# Nanobody substitutions against a DUF7718 family protein

Target, a DUF7718 family protein from Halorussus: MPTFNYRYGVGSYRAKEYQIGVRAEPEVYDRESFAVVLFYTRSNGEYVEVAKIDDSEHEEGTVHFDRYYRADGANRKDFDVDVDSLFEAEDLVKDNWRRYARLYEENHEGQD

Starting nanobody, numbered sequentially along the chain: EVQLVESGGGLVQAGGSLRLSCVASGITSLSDRMAWYRQPPGNERDWVATIVSELKSYADSVKGRFTVSRDNAKNTLYLQMNSLEPEDTATYYCWDIERNIWGQGTLVTVSS

Co-folded model of the target and the binder:
Amino acid sequence: MPTFNYRYGVGSYRAKEYQIGVRAEPEVYDRESFAVVLFYTRSNGEYVEVAKIDDSEHEEGTVHFDRYYRADGANRKDFDVDVDSLFEAEDLVKDNWRRYARLYEENHEGQD
Amino acid sequence: EVQLVESGGGLVQAGGSLRLSCVASGITSLSDRMAWYRQPPGNERDWVATIVSELKSYADSVKGRFTVSRDNAKNTLYLQMNSLEPEDTATYYCWDIERNIWGQGTLVTVSS
């Protein structure tokens, strides 16, 4: 599991405890980059990312959404998210976490 | 001037309990995103707990023993610490994440 500046649980879905983790480099209030991650940990300790918004630079743009909950999500970066700040990105994920969890389960057939 | 002031630290025997308070002054309400950190002697600050709205999370080392809560009417964040262990010895800090304000810290010493 990566190191986060802070994290918190958002709830349980199908016996998995989902969390949001927030990290920023070098730190939250002097940051060059950030990531907001929805994740859970399998019973064997395996860290599973379900969705992530981060602002790493890419040819298509800087702010992007990794929708791992889709069947092709590990190989796709979407630049359709319009957030102006880390806290807006966090709120987006927090407000939608259950939908992302459900879609992840449906598309990955309970791989844990 | 906006300040966070921690209190409630002290010397306690292993197995005991303490309740820490973090009172905000100079503002009308706590931020939605608040956290507790601790710094053991000679070490870096470690994350302890986060509260975002009513959502809570804890470091593995304190889960089941510590509870974070808040009273918005009193602009106060709490950390209830139960079943204290010598490894919990640290200075405890509250962090208003959205305002980037830290308190001065309150020392907790847990003896064998």

All structures and binding effects described here are computed predictions, not measurements.

## Mutant 1

Q: What does Arg33Glu do in the nanobody's CDR1?

A: It is expected to hurt binding. Arg33 packs against the target's helical Phe87 and Glu90 and forms salt bridges with Glu90 and Asp91. With glutamate there, no reliable complex is predicted. The likely cause is that this acidic pair loses its only salt-bridge partner and faces another negative charge. The starting design remains the template, the best design so far.

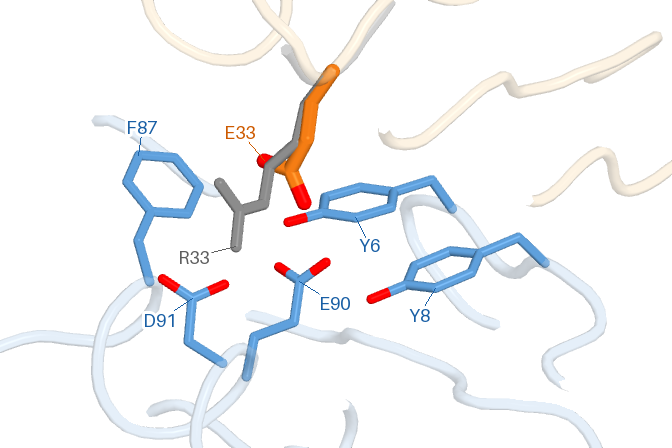
Arg33Glu overlaid on the template's pose near target Phe87, Glu90 and Asp91, with the old side chain gray, the new one orange and target residues blue. Dashes in these pictures mark polar contacts in a single prediction; the text goes by what most predictions agree on, which may be fewer bonds.

## Mutant 2

Q: How does Arg33Ala/Leu55Trp compare with the template?

A: This pair is expected to hurt, and neither substitution is kept. Alanine cannot make Arg33's salt bridges, while tryptophan may be too bulky where CDR2's Leu55 rests against target Tyr8, Val10 and Lys94. The mutant has no dependable binding pose, and either change could be responsible.

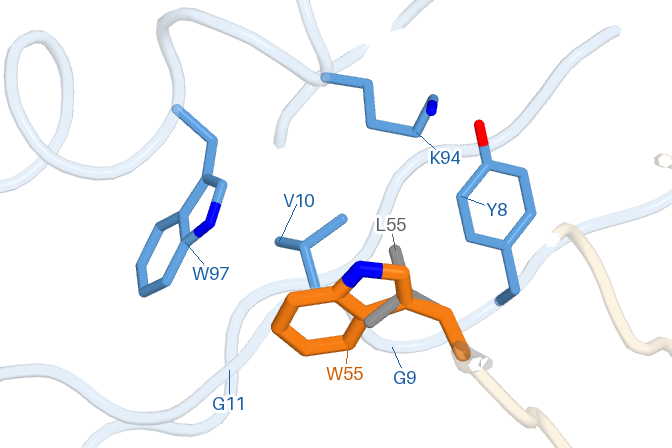
Leu55Trp overlaid on the template's pose beside target Tyr8, Val10 and Lys94.

## Mutant 3

Q: What happens with Asn100Trp in CDR3?

A: The substitution is expected to help, and this mutant becomes the template. Asn100 packs only against Tyr29 in a target loop, whereas tryptophan also reaches target Val28 and Asn5. The broad ring plausibly buries enough surface to outweigh a lost hydrogen bond between the nanobody's Ile97 backbone and Tyr29.

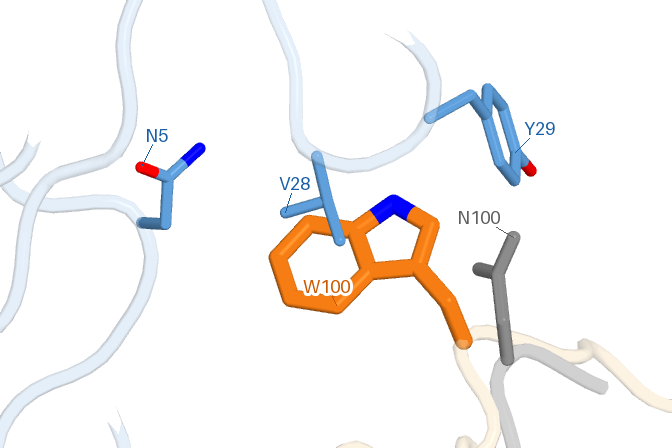
Asn100Trp with target Asn5, Val28 and Tyr29.

## Mutant 4

Q: What comes of Ser57Ala/Glu98Arg/Trp100Asn, which spans CDR2 and CDR3?

A: Together they are expected to help greatly, making this the new template. Glu98 packed against target Phe87; Arg98 instead forms a salt bridge with target Asp91 and a hydrogen bond from its backbone to target Tyr29. Ala57 keeps serine's contact with target Tyr8 and adds Arg7, while the restored Asn100 touches only Tyr29.

The nanobody's Lys56 and Tyr58 also gain backbone hydrogen bonds to Gly9 and Arg7 on the target strand, though Arg33 and Leu55 lose some packing. Better charge matching and a closer fit to the strand are both plausible reasons, but no single substitution can take the credit.

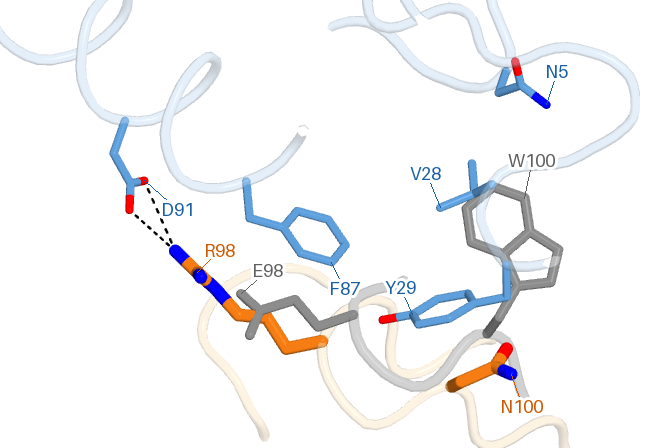
Glu98Arg and Trp100Asn with target Val28, Tyr29, Phe87 and Asp91.

## Mutant 5

Q: Does Lys56Arg in CDR2 make a difference?

A: Yes, it is expected to hurt, so the template keeps lysine. Both residues are positively charged and make the same backbone-to-backbone hydrogen bond with target Gly9. The contacts do not explain the difference.

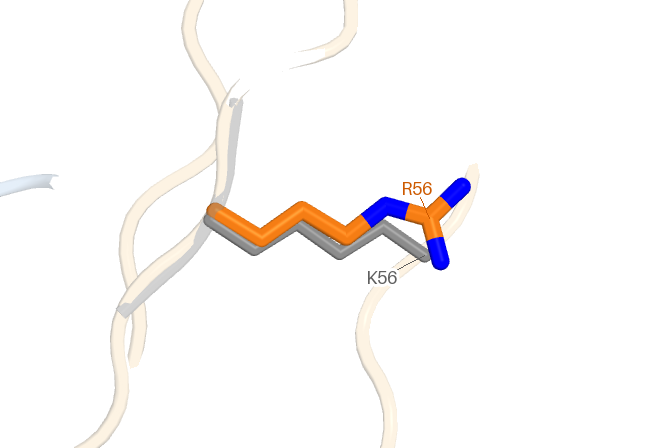
Close-up of Lys56Arg, with no target residue near enough to draw.

## Mutant 6

Q: And Lys56Arg/Tyr58Arg together?

A: These too are expected to hurt, and the template stands. Arg56 now only grazes target Gly9, and Arg58 makes no lasting contact where Tyr58's backbone bonded to target Arg7. Extra positive charge near Arg7 may loosen CDR2 from the strand, but Lys56Arg is unfavorable alone, so the share due to Arg58 is unclear.

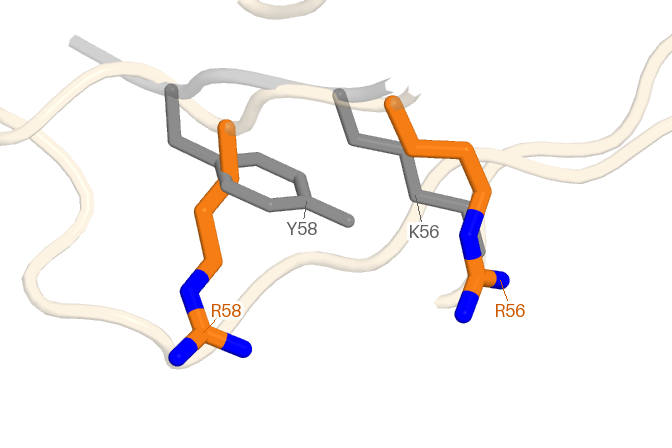
Close-up of Lys56Arg and Tyr58Arg, with no target residue within drawing range.

## Mutant 7

Q: How does the nanobody respond to Val52Pro/Ala57Ser/Ile97Pro?

A: The trio is expected to hurt badly and is dropped. In the template, Val52 packs against target Tyr8 and Lys94, and Ala57 against Arg7 and Tyr8. Ile97 contacts target Tyr6 and Phe87 and bonds to Tyr29 through its backbone. The mutant yields no credible pose. Proline restricts the backbone and lacks an amide hydrogen, so it could distort either binding loop, though Ser57 may contribute too.

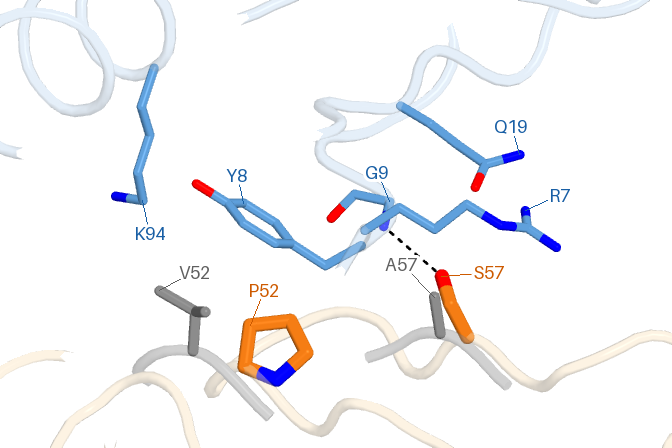
Ala57Ser and Val52Pro near target Arg7, Tyr8, Gln19 and Lys94.

## Mutant 8

Q: What is the effect of Ser31Ile/Ala57Ser?

A: Expect the pair to hurt considerably; the template is unchanged. CDR1 position 31 has no stable target contact with either residue. Ser57 keeps alanine's packing on target Tyr8 and trades packing on Arg7 for hydrogen bonds to Arg7 and Gln19, while the nanobody's Arg98 gains contact with target Phe87.

These contacts offer no clear explanation. Burying a hydroxyl may cost more than its bonds repay, or Ile31 may disturb CDR1.

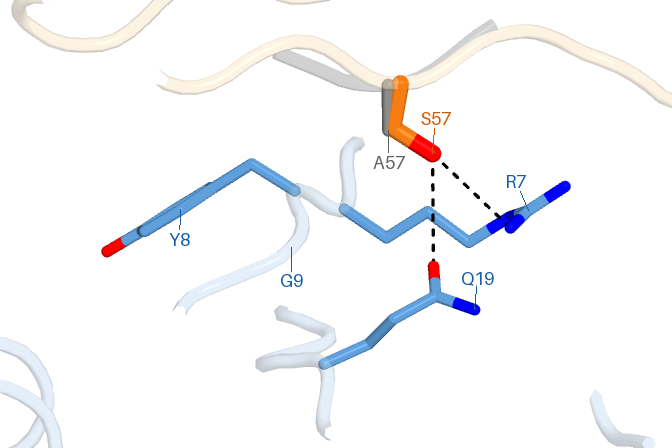
Ala57Ser with target Arg7, Tyr8, Gly9 and Gln19.

## Mutant 9

Q: Where does Arg33Lys/Thr50Tyr/Val52Leu lead?

A: The combination is expected to hurt and is not carried forward. Lys33 preserves the salt bridges to target Glu90 and Asp91 and adds contacts with Phe87. In CDR2, however, Tyr50 keeps only the packing on target Tyr6, losing threonine's contact with Tyr8 and its hydrogen bond to the Arg7 backbone. Leu52 retains target Lys94 but also loses Tyr8.

The nanobody shifts, and its framework Tyr37 no longer bonds to the backbone of target Asn5. The larger CDR2 side chains may be pushing it out of register with the strand.

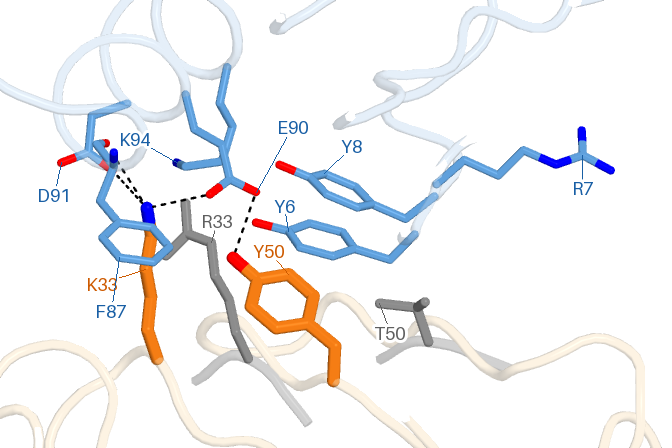
Arg33Lys and Thr50Tyr with target Tyr6, Arg7, Tyr8, Phe87, Glu90 and Asp91.

## Mutant 10

Q: What about Trp95Tyr/Ile97Val/Asn100Trp, all in CDR3?

A: They are expected to hurt substantially, so the template stays. Trp95 covers target Val28 and Tyr29, but tyrosine reaches only Tyr29. Val97 holds on to target Phe87 while losing isoleucine's contact with Tyr6 and backbone bond to Tyr29. Trp100 lies against Phe87, away from the Tyr29 that asparagine touched.

The nanobody's Tyr37 and Thr50 also lose their hydrogen bonds to the target strand. Trp100 was favorable in mutant 3, so its value may depend on its neighbors, or the smaller residues at 95 and 97 may account for the loss.

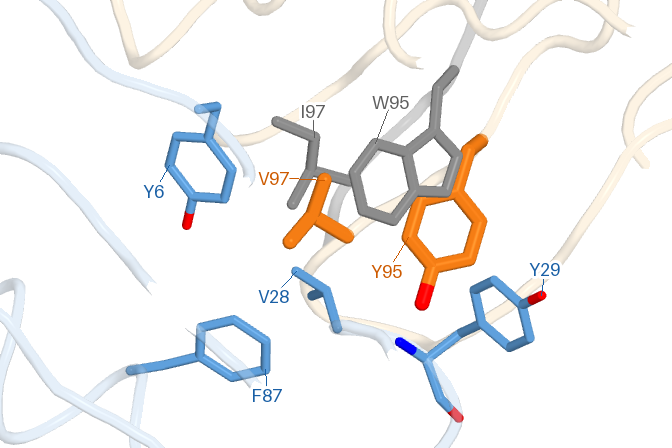
Ile97Val and Trp95Tyr with target Tyr6, Val28, Tyr29 and Phe87.

## Mutant 11

Q: How does Thr50Lys/Lys56Glu fare in CDR2?

A: It is expected to hurt severely, and both substitutions are discarded. Thr50 sits against target Tyr6 and Tyr8 and bonds to the Arg7 backbone, while Lys56 pairs its backbone with target Gly9. No convincing complex is predicted for the mutant. A long, charged lysine probably fits poorly in threonine's aromatic surroundings, but Glu56 is not tested separately.

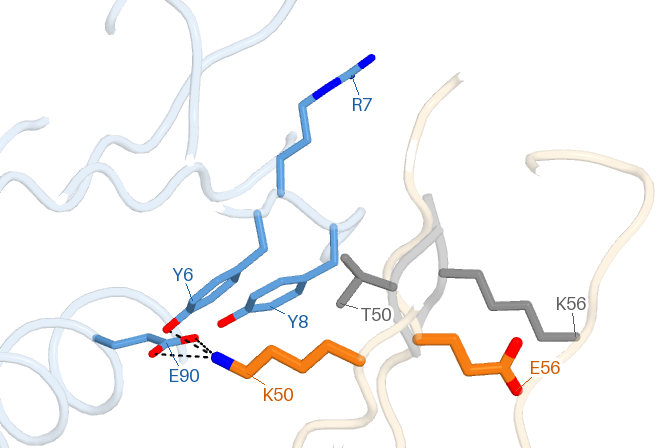
Thr50Lys and Lys56Glu with target Tyr6, Arg7, Tyr8 and Glu90.

## Mutant 12

Q: What follows from Ser53Gly/Ala59Leu, also in CDR2?

A: These substitutions are expected to help, and both enter the template. Position 53 has no persistent target contact before or after, and position 59 only brushes target Arg7 as either alanine or leucine. The one added contact is between the nanobody's Arg98 and target Phe87. The loop may settle differently, but the contacts leave the gain largely unexplained.

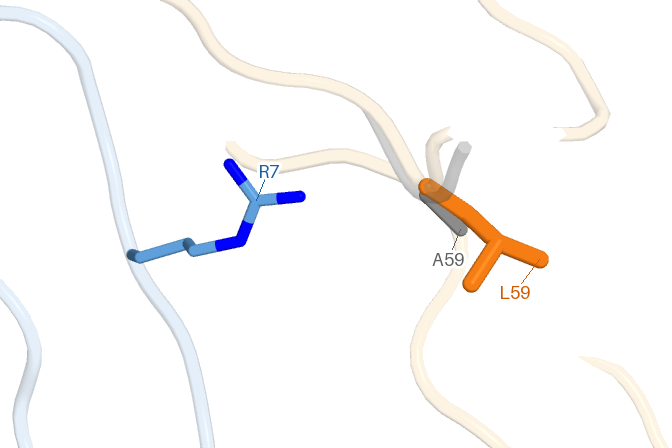
Ala59Leu beside target Arg7.

## Mutant 13

Q: What does Arg33Glu/Glu54Thr/Lys56Tyr do to this template?

A: The set is expected to help and becomes the template. Glu33 gives up arginine's salt bridges and sits near the like charges of target Glu90 and Asp91. Arg98, however, now pairs with both acids. Position 54 still makes no steady contact, and Tyr56 keeps the backbone bond to target Gly9. The nanobody's Trp47 and Trp95 gain packing on target Asn5 and Tyr6, respectively.

Arg33Glu was unfavorable in mutant 1, when position 98 was also glutamate. Arg98 plausibly makes it tolerable now, which does not show that Glu33 itself is beneficial.

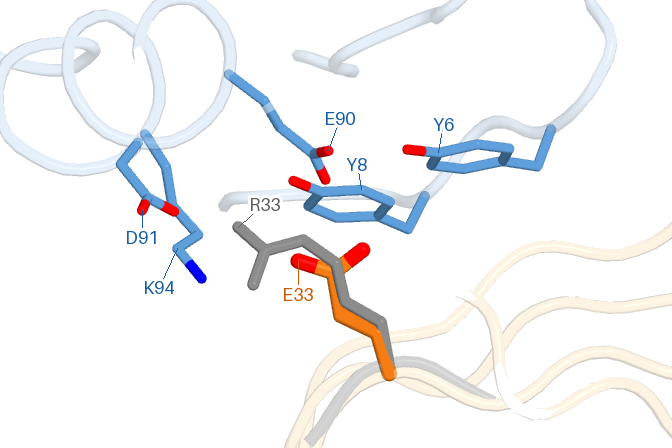
Arg33Glu with target Tyr6, Tyr8, Glu90, Asp91 and Lys94.

## Mutant 14

Q: What happens with Arg98Glu alone?

A: This substitution is expected to hurt greatly and is rejected. Although Arg98 lies near the like charge of target Lys94, it bridges Glu90 and Asp91, packs against Phe87 and bonds to Tyr29 through its backbone. With glutamate, no reliable pose remains. As in mutant 1, nanobody positions 33 and 98 are both acidic, which probably repels the target's acidic pair.

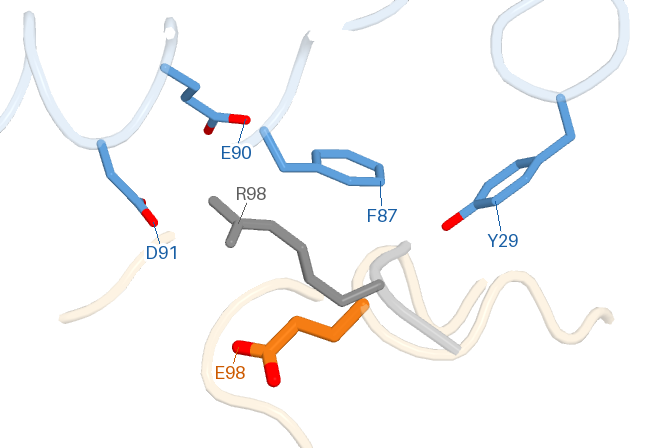
Arg98Glu overlaid on the template's pose near target Tyr29, Phe87, Glu90 and Asp91.

## Mutant 15

Q: How does Ala57Val/Trp95Ser/Arg98His compare?

A: The three are expected to hurt heavily, leaving the template as it is. The mutant has no well-defined pose, and each change offers a possible reason. Valine adds bulk against target Arg7 and Tyr8. Serine removes the ring that covered target Tyr6, Val28 and Tyr29. Histidine, shorter than arginine and mostly neutral, is a poor partner for target Glu90 and Asp91.

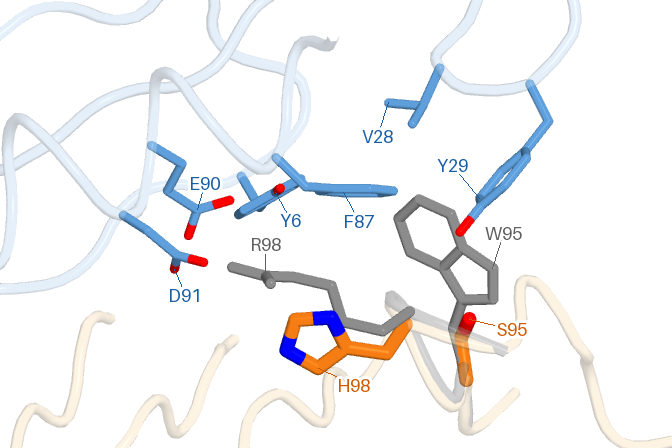
Arg98His and Trp95Ser overlaid on the template's pose with target Tyr6, Val28, Tyr29, Phe87, Glu90 and Asp91.

## Mutant 16

Q: What results from Tyr56Lys/Arg98Gly?

A: This pair is expected to hurt a great deal and is not adopted. The predicted complex is too uncertain to show new contacts. Lysine at 56 made the same backbone bond to target Gly9 in earlier templates, so suspicion falls mainly on Gly98, which has no side chain to meet target Phe87, Glu90 or Asp91.

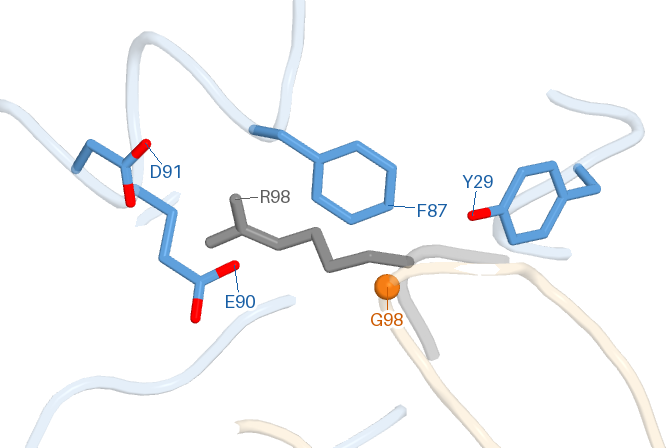
Arg98Gly overlaid on the template's pose near target Tyr29, Phe87, Glu90 and Asp91.

## The best design

Mutant 13 is the best overall, with a confidently modelled interface and far better predicted binding than the starting nanobody. It carries Arg33Glu/Ser53Gly/Glu54Thr/Lys56Tyr/Ser57Ala/Ala59Leu/Glu98Arg.

Its sequence: EVQLVESGGGLVQAGGSLRLSCVASGITSLSDEMAWYRQPPGNERDWVATIVGTLYAYLDSVKGRFTVSRDNAKNTLYLQMNSLEPEDTATYYCWDIRRNIWGQGTLVTVSS

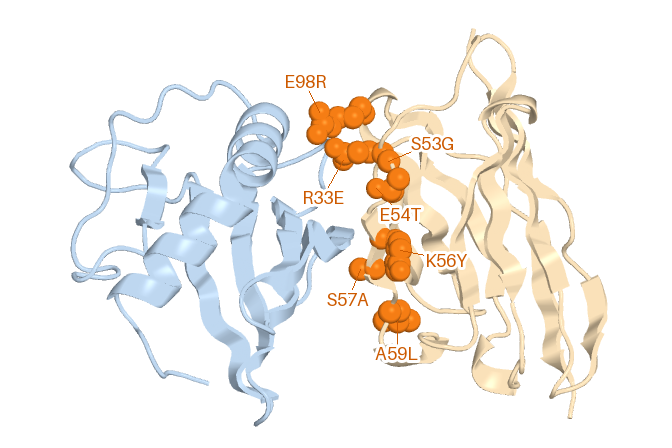
The final complex, with the target pale blue, the nanobody pale orange and side chains that differ from the start as orange spheres.

## What this target wants from a binder

At the target's helical Glu90 and Asp91, the predictions favor a long, positively charged partner. Nanobody Arg98 fills this role while also packing against target Phe87. Every mutant without a positive residue at either 33 or 98 lacks a reliable pose.

Along the target strand from Asn5 to Val10, they favor hydrogen bonds involving the backbone, made by nanobody Tyr37, Thr50, Tyr56 and Tyr58. Compact Thr50, Val52 and Ala57 fit around target Tyr8, with Leu55 and framework Trp47 adding packing and framework Asp60 pairing with target Arg7. Over target Tyr6, Val28, Tyr29 and Phe87, the preference is for hydrophobic bulk, supplied by nanobody Trp95 and Ile97.

The predictions argue against acids at both 33 and 98, and against arginine at 56. They also caution against long or bulky residues at 50, serine at 57, prolines at 52 and 97, and smaller residues at 95 and 97, although these substitutions are tested only in combinations.